# A nanobody interface with a MarR family protein

The target is a MarR family protein from Bacteriovorax sp. BSW11_IV, or possibly one domain of it. The site lies mostly on helices and includes a short stretch of loop. Nothing described here has been made or assayed, so structures and effects on binding are all predictions.

Target sequence: MIMNKSGFYLNRTTITLRTVLQNFFNKRDIDLTPEQWAIMGLVWNFQDELKSKTLSEHFFRDKSTVSRNLKKLEDKELIQFNPSLEDSREKIIKATTKSKSIQKKVYKTINDVLEIAEEGISDKDLEITLKTLAKMDDNLSSYLKRGSNV

Starting nanobody: QVQLVESGGGLVQAGDSLRLSCAASGRSLSIYSIGWFRQALGKEREFVAVINRGTNLTYYTDSVKGRFTISRDNAKNTVYLQMNSLKPEDTAVYYCAREGDNYYGNIRAEETYAYWGQGTQVTVSS

Computed backbone of the complex, before any changes:
Amino acid sequence: MIMNKSGFYLNRTTITLRTVLQNFFNKRDIDLTPEQWAIMGLVWNFQDELKSKTLSEHFFRDKSTVSRNLKKLEDKELIQFNPSLEDSREKIIKATTKSKSIQKKVYKTINDVLEIAEEGISDKDLEITLKTLAKMDDNLSSYLKRGSNV
Amino acid sequence: QVQLVESGGGLVQAGDSLRLSCAASGRSLSIYSIGWFRQALGKEREFVAVINRGTNLTYYTDSVKGRFTISRDNAKNTVYLQMNSLKPEDTAVYYCAREGDNYYGNIRAEETYAYWGQGTQVTVSS
Repeated sequence: MIMNKSGFYLNRTTITLRTVLQNFFNKRDIDLTPEQWAIMGLVWNFQDELKSKTLSEHFFRDKSTVSRNLKKLEDKELIQFNPSLEDSREKIIKATTKSKSIQKKVYKTINDVLEIAEEGISDKDLEITLKTLAKMDDNLSSYLKRGSNV
Repeated sequence: QVQLVESGGGLVQAGDSLRLSCAASGRSLSIYSIGWFRQALGKEREFVAVINRGTNLTYYTDSVKGRFTISRDNAKNTVYLQMNSLKPEDTAVYYCAREGDNYYGNIRAEETYAYWGQGTQVTVSS
């Protein structure tokens, strides 16, 4: 798995990024894990149309894992659930006033960490890196979707 | 270096449809969030629609929901805004914008976008 250079650095960079991000969140009194931040980013941008199924598909996680993190965010009063008007069995995820009050600080913190990670890297290399990672994600996501009909 | 060019604007009557295009030169649009904003005469520029990177999620301001559709054609490096059932209050200069590199922000807010087109005029008469 991590025997080749790309697999090693992808895994290592993910671990160090999560560690630094959590340290910054703790230092700045942001009560989020990196996974919870990823969910909140979508909630803040798409709250009136965001369903838990969409989160499972986006993160390729089972519904119980997504539900557990959503419950933790609800317990922290950062999200709430409203029934969908189109289908009462579906729940729409909405950002709370409390979560909106920290949104700017969270975004600044994420961007500060990215600035550390990207120090000394040219804009050209960052764009190439982004395209490469996006293509790898597309390839792996396509593989998972072909298998999802089992 | 990204240059965005809007096209497809014009003068139409209420109830008509228009399709705006946002084409990019230089860098790809395919992995970025792309937004449409509009500015009516004497008003501040306002958010209209966005298509999110990687998720195909879209969001629309309430006044256009159900009438406008944002879409992306990665092969042509182009984003579209299909505007149906146009109303006089849709009259504005329409801008497309691409989010900045490697920065997170509210994708409905102007400050999240680093690259902007010159704008295309849409005028809807009664």

Residues are numbered sequentially along each chain, without an antibody numbering scheme. Initially, the binder's CDR1 loop lies against target Glu127, Leu130 and Lys131, and CDR2 covers target Phe46. CDR3 runs from target Asn45 to the helix bearing Asn111 and Glu118. Each candidate mutates the best design so far and is compared with it.

## CDR3 beside target Tyr107

The first candidate changes glycine 105 to proline and is predicted to be harmful. Glycine only grazes target Asn45 and Tyr107, whereas proline packs against target Gln103 and Tyr107 and forms a backbone hydrogen bond with Asn45. However, the nanobody shifts, binder Tyr104 leaves target Trp37 and Ile110, and binder Asp62 approaches the like-charged target Glu49. These costs may outweigh the local gain.

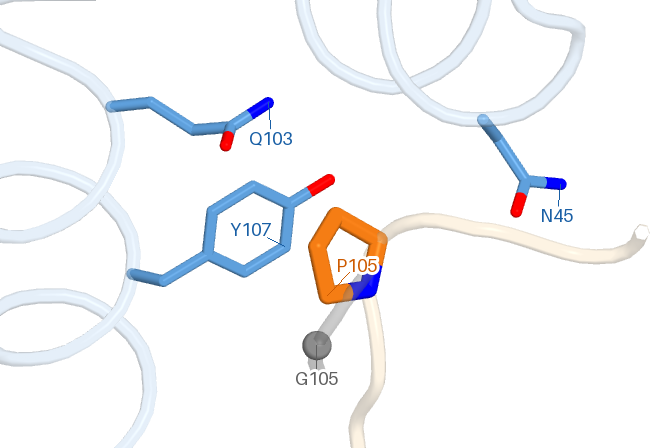
Glycine 105 to proline beside target Asn45, Gln103 and Tyr107, with the old side chain gray, the new one orange and target residues blue. Each close-up shows one of several predicted models, with close polar atoms joined by dashes; some don't hold up in repeat predictions, and the text doesn't count them.

Mutating glycine 105 to valine is predicted to be strongly deleterious. No reliable binding arrangement emerges, so contacts cannot be compared. Both substitutions suggest that a side chain here forces the loop to adjust, perhaps less easily for branched valine. The starting design stands.

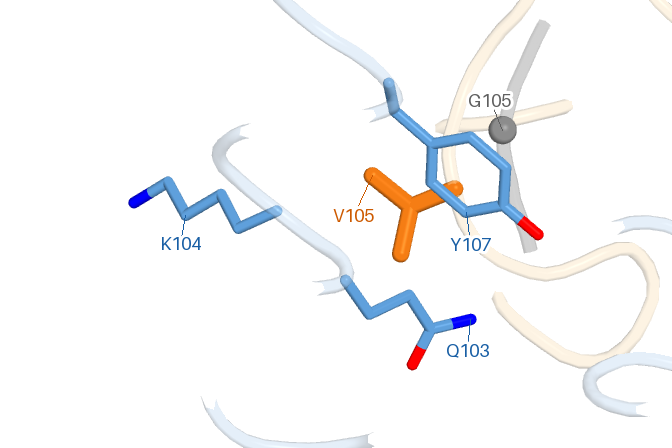
Glycine 105 to valine, laid onto the earlier pose near target Gln103, Lys104 and Tyr107.

## Around target Phe46 and Lys131

In CDR2, asparagine 52 to leucine is predicted to be neutral and is not kept. Both side chains pack against target Phe46. As the nanobody shifts, binder Leu57 exchanges target Phe46 and Thr54 for His58 and Phe59, and the salt bridge between binder Lys65 and target Glu49 breaks. Gains and losses appear to cancel.

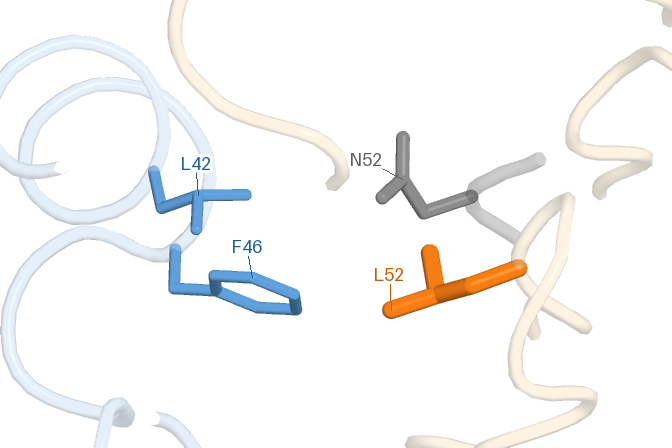
Asparagine 52 to leucine with target Leu42 and Phe46.

The next candidate pairs threonine 58 to valine with isoleucine 107 to tyrosine, a combination predicted to be harmless but no improvement. Valine loses threonine's marginal contact with the target. The new tyrosine preserves isoleucine's contacts with target Asn45 and Phe46 and adds a hydrogen bond to Glu49. That may only compensate for the Lys65 salt bridge, which is lost again as the binder moves. Neither mutation is retained.

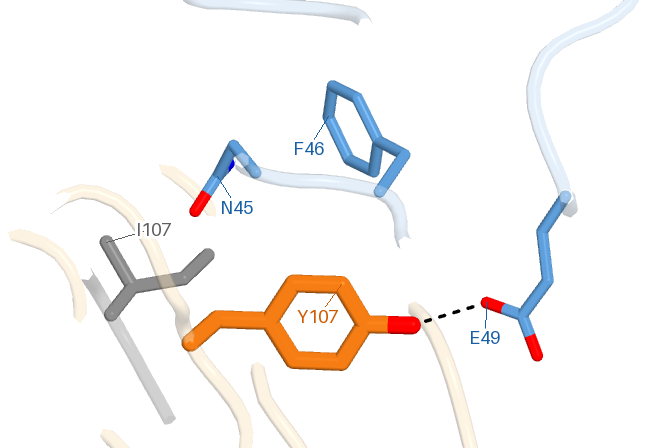
Isoleucine 107 to tyrosine near target Asn45, Phe46 and Glu49.

A harmful effect is predicted for tyrosine 59 to tryptophan together with tyrosine 103 to threonine. Tryptophan keeps the packing on target Phe46 and extends it to Glu49, but the short threonine loses tyrosine's contact with target Asn111. CDR3 also gives up hydrogen bonds to target Trp44, Asn45 and Asn111. This loosening could explain the result, though either mutation might cause it.

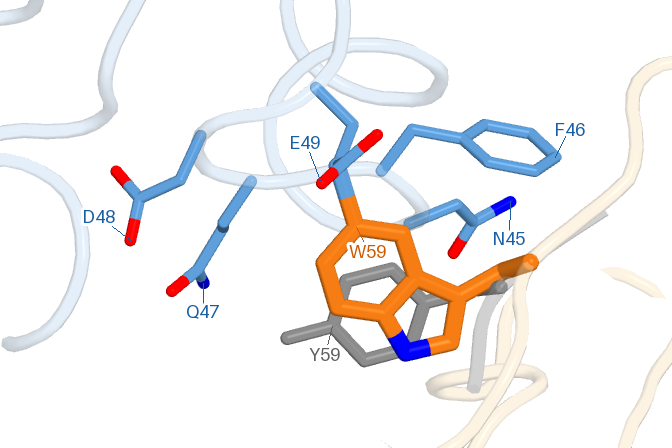
Tyrosine 59 to tryptophan beside the target segment from Asn45 to Glu49.

Threonine 58 to leucine is predicted to be deleterious. Threonine only brushes target Phe46 and Glu49, yet the mutant's placement becomes uncertain. The contacts do not explain this, particularly as the earlier pair containing valine here was tolerated.

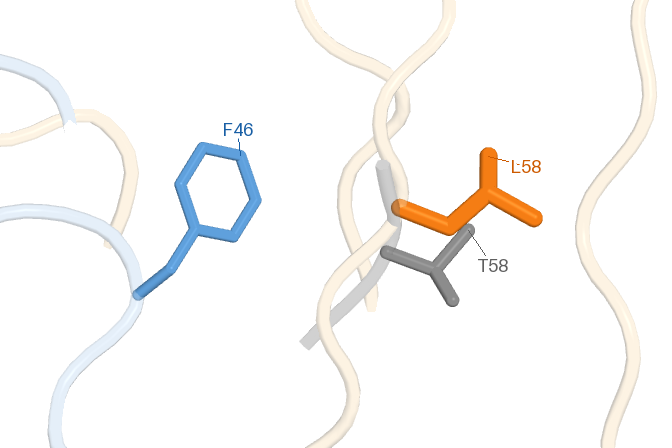
Threonine 58 to leucine near target Phe46.

For serine 28 to glycine, in CDR1, the predicted effect is harmful. Serine lies at the fringe of target Glu127 and Lys131, and the mutant finds no dependable position on the target. With so little contact to lose, added loop flexibility is a possible cause.

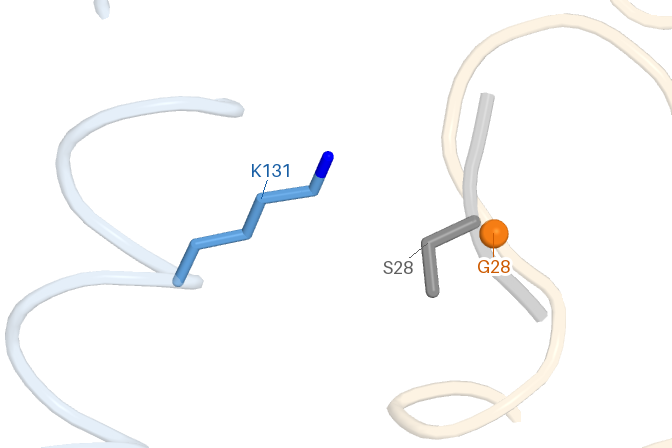
Serine 28 to glycine, superimposed on the earlier pose beside target Lys131.

Asparagine 52 to tyrosine is predicted to be beneficial, and this candidate becomes the best design so far. Asparagine packs only on target Phe46, while tyrosine also reaches Leu42, and binder Leu57 gains contact with target His58. The aromatic ring probably spans this nonpolar patch better than either asparagine or leucine.

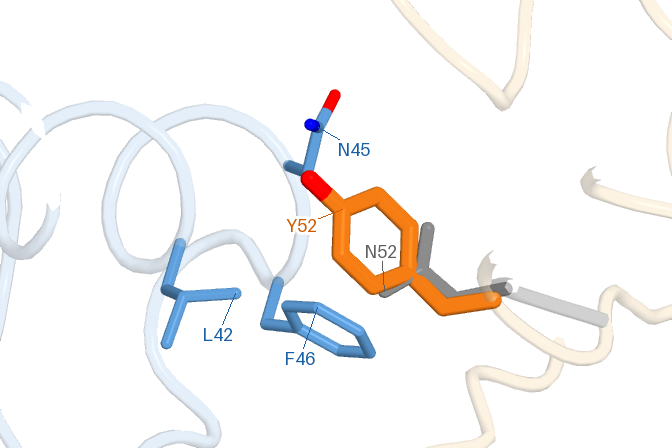
Asparagine 52 to tyrosine among target Leu42, Asn45 and Phe46.

On that background, tyrosine 59 to isoleucine is predicted to be helpful and is also carried forward. Tyrosine by now touches target Phe46 and Glu49, whereas isoleucine touches only Phe46. Meanwhile, binder Asn106 gains a hydrogen bond to the backbone of target Trp44 and packs on target Tyr107. A smaller hydrophobic residue may leave CDR3 more room to settle, which would also fit the poor result of the pair containing tryptophan here.

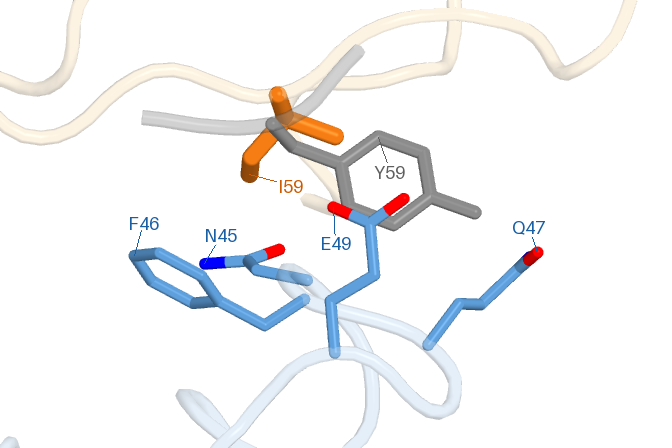
Tyrosine 59 to isoleucine with target Asn45, Phe46, Gln47 and Glu49.

Combining tyrosine 52 to tryptophan with leucine 57 to glutamine is predicted to be deleterious. Tryptophan holds target Leu42 and Phe46 and hydrogen-bonds to Asn45, but loses the contact that tyrosine now makes with target Phe59. Leucine covers target Phe46, Thr54, His58 and Phe59, of which glutamine retains only Phe46. The nanobody shifts, and its new hydrogen bonds apparently fail to repay the lost packing.

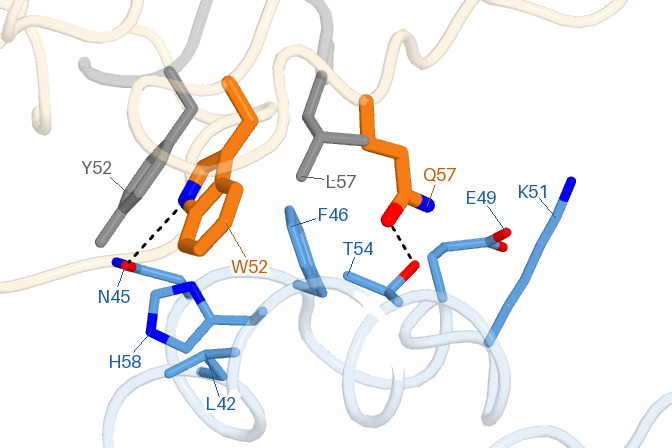
Tyrosine 52 to tryptophan and leucine 57 to glutamine, with target residues including Leu42, Asn45, Phe46, Thr54 and His58.

Taken alone, leucine 57 to histidine is predicted to be harmful. Like glutamine, histidine keeps only target Phe46 from leucine's broad footprint. Binder Tyr52 also leaves target Phe59, and binder Asn106 loses its recently gained contacts. Both candidates suggest that a polar side chain suits this largely aromatic surface less well than leucine.

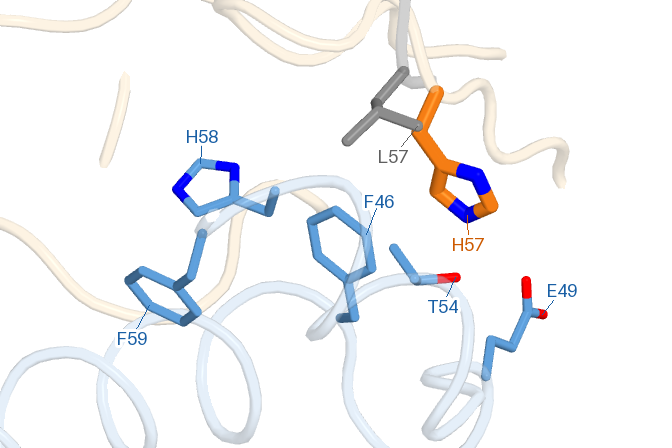
Leucine 57 to histidine among target Phe46, Glu49, Thr54, His58 and Phe59.

## The target's C-terminal helices

Little change is predicted for tyrosine 32 to isoleucine, a neutral mutation that is not adopted. Isoleucine loses tyrosine's packing on target Leu130, but binder Asp101 takes up that contact and binder Ile31 reaches target Ala134. Neighbouring residues thus seem able to compensate.

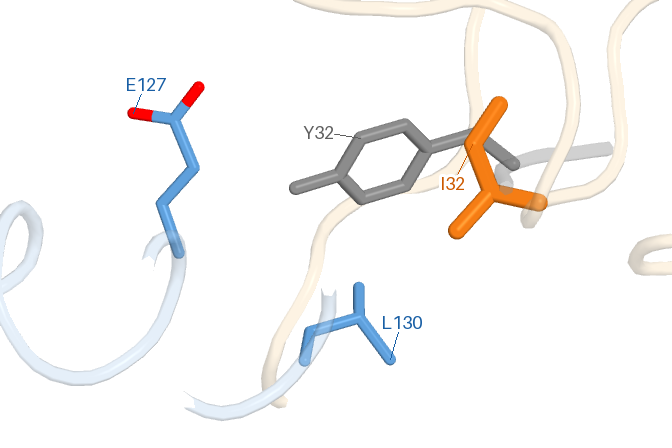
Tyrosine 32 to isoleucine near target Glu127 and Leu130.

Aspartate 101 to arginine, made together with glycine 105 to proline, is predicted to be beneficial, and both are kept. Aspartate makes only glancing contact with target Glu127 and Leu130. Arginine forms salt bridges with target Glu118 and Asp123, packs on Leu126 and hydrogen-bonds to the backbone of Ile121. Proline again engages target Asn45, Gln103 and Tyr107, while binder Tyr104 again leaves target Trp37 and Ile110. A positive charge plausibly suits this acidic patch, but arginine is never tried alone, and proline now acts in a different background, so the credit cannot be divided.

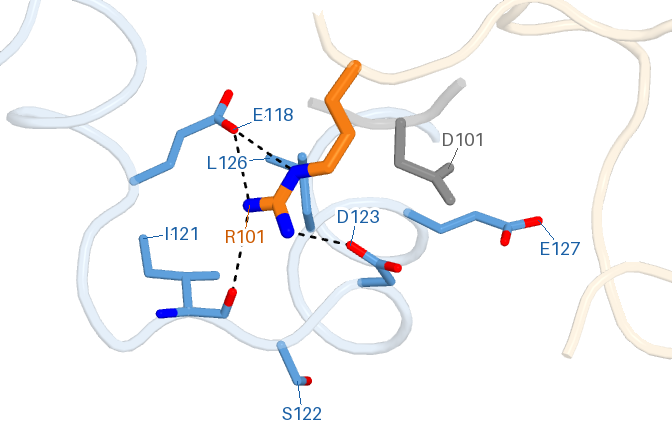
Aspartate 101 to arginine with target Glu118, Ile121, Asp123 and Leu126.

A helpful effect is predicted for isoleucine 31 to leucine plus isoleucine 107 to leucine, making this the best design so far. Leu31 keeps target Leu130 and Lys131 but drops Glu127, while binder Leu107 packs on target Asn45 just as isoleucine does. Binder Arg101 loses some contact with target Ile121 and Asp123. These changes do not account for the gain, although leucine's different branching might fit better at either position.

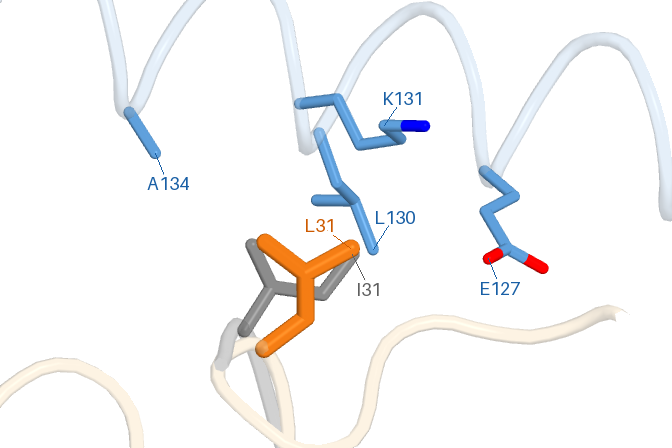
Isoleucine 31 to leucine beside target Glu127, Leu130, Lys131 and Ala134.

## Target Leu42, Asn45 and Phe59

Tyrosine 52 to glutamate with tyrosine 104 to methionine is predicted to be severely harmful. Beforehand, binder Tyr52 packs on target Leu42, Asn45, Phe46 and Phe59 and hydrogen-bonds to Asn45, as does the backbone of binder Tyr104. Afterwards, no credible complex is obtained. A charge in this nonpolar patch is a likely liability, though methionine may contribute.

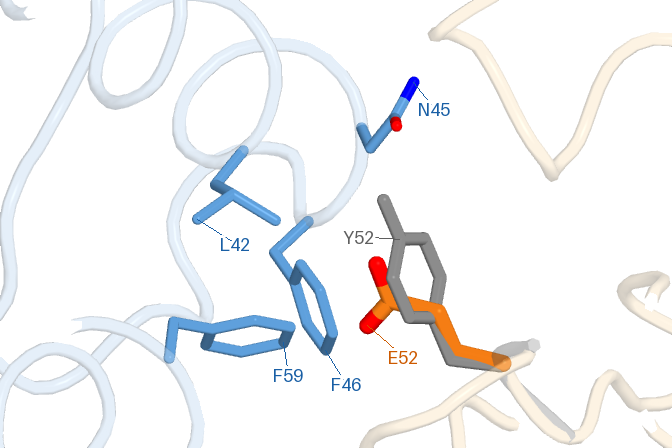
Tyrosine 52 to glutamate, laid onto the earlier pose among target Leu42, Asn45, Phe46 and Phe59.

Tyrosine 52 to arginine with leucine 57 to proline is predicted to be highly deleterious, again leaving the binder's placement unresolved. The pair removes both side chains that span target Phe46 and Phe59. Arginine would bring a charge to that surface and proline could distort CDR2, but their effects cannot be separated.

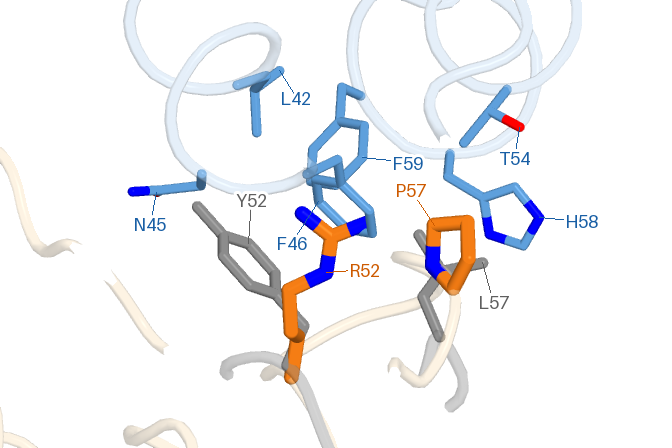
Tyrosine 52 to arginine and leucine 57 to proline, placed on the earlier pose with target Leu42, Asn45, Phe46, Thr54, His58 and Phe59.

## The complete interface

The best design overall differs from the start by Leu31, Tyr52, Ile59, Arg101, Pro105 and Leu107. It is predicted to bind far better, with a confidently modelled interface.

Final nanobody: QVQLVESGGGLVQAGDSLRLSCAASGRSLSLYSIGWFRQALGKEREFVAVIYRGTNLTIYTDSVKGRFTISRDNAKNTVYLQMNSLKPEDTAVYYCAREGRNYYPNLRAEETYAYWGQGTQVTVSS

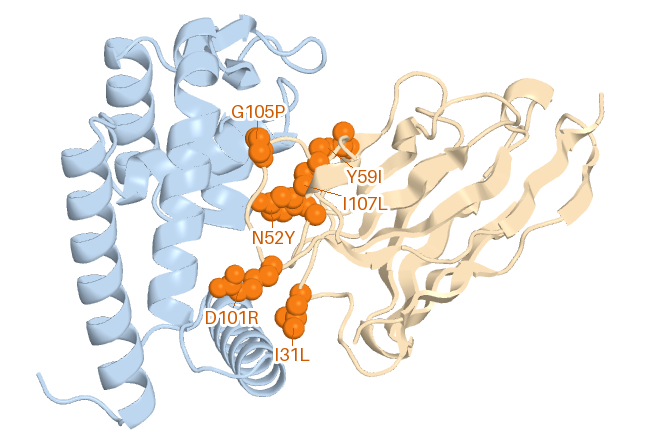
The whole final complex, with the target pale blue, the binder pale orange and the side chains that differ from the start as orange spheres.

The predictions favor hydrophobic coverage of target Leu42, Phe46 and Phe59, provided by tyrosine at binder position 52, leucine at 57 and a compact isoleucine at 59. In the favored CDR3, Tyr103 packs on target Tyr107, Ile110 and Leu114, while the backbone at 104 and 105 hydrogen-bonds to target Asn45. Binder Leu31 rests on target Leu130 and Lys131. Positive side chains meet the surrounding acids: binder Arg27 pairs with target Glu127, Arg101 with Glu118, and Lys65 and Arg108 with Glu49.

The predictions disfavor histidine at binder position 57, valine at 105, leucine at 58 and glycine at 28. Charges at 52 and glutamine or proline at 57 also look unfavorable, although that evidence comes from paired mutations. Proline at 105 is favored only in combination, alongside Arg101 and the revised CDR2.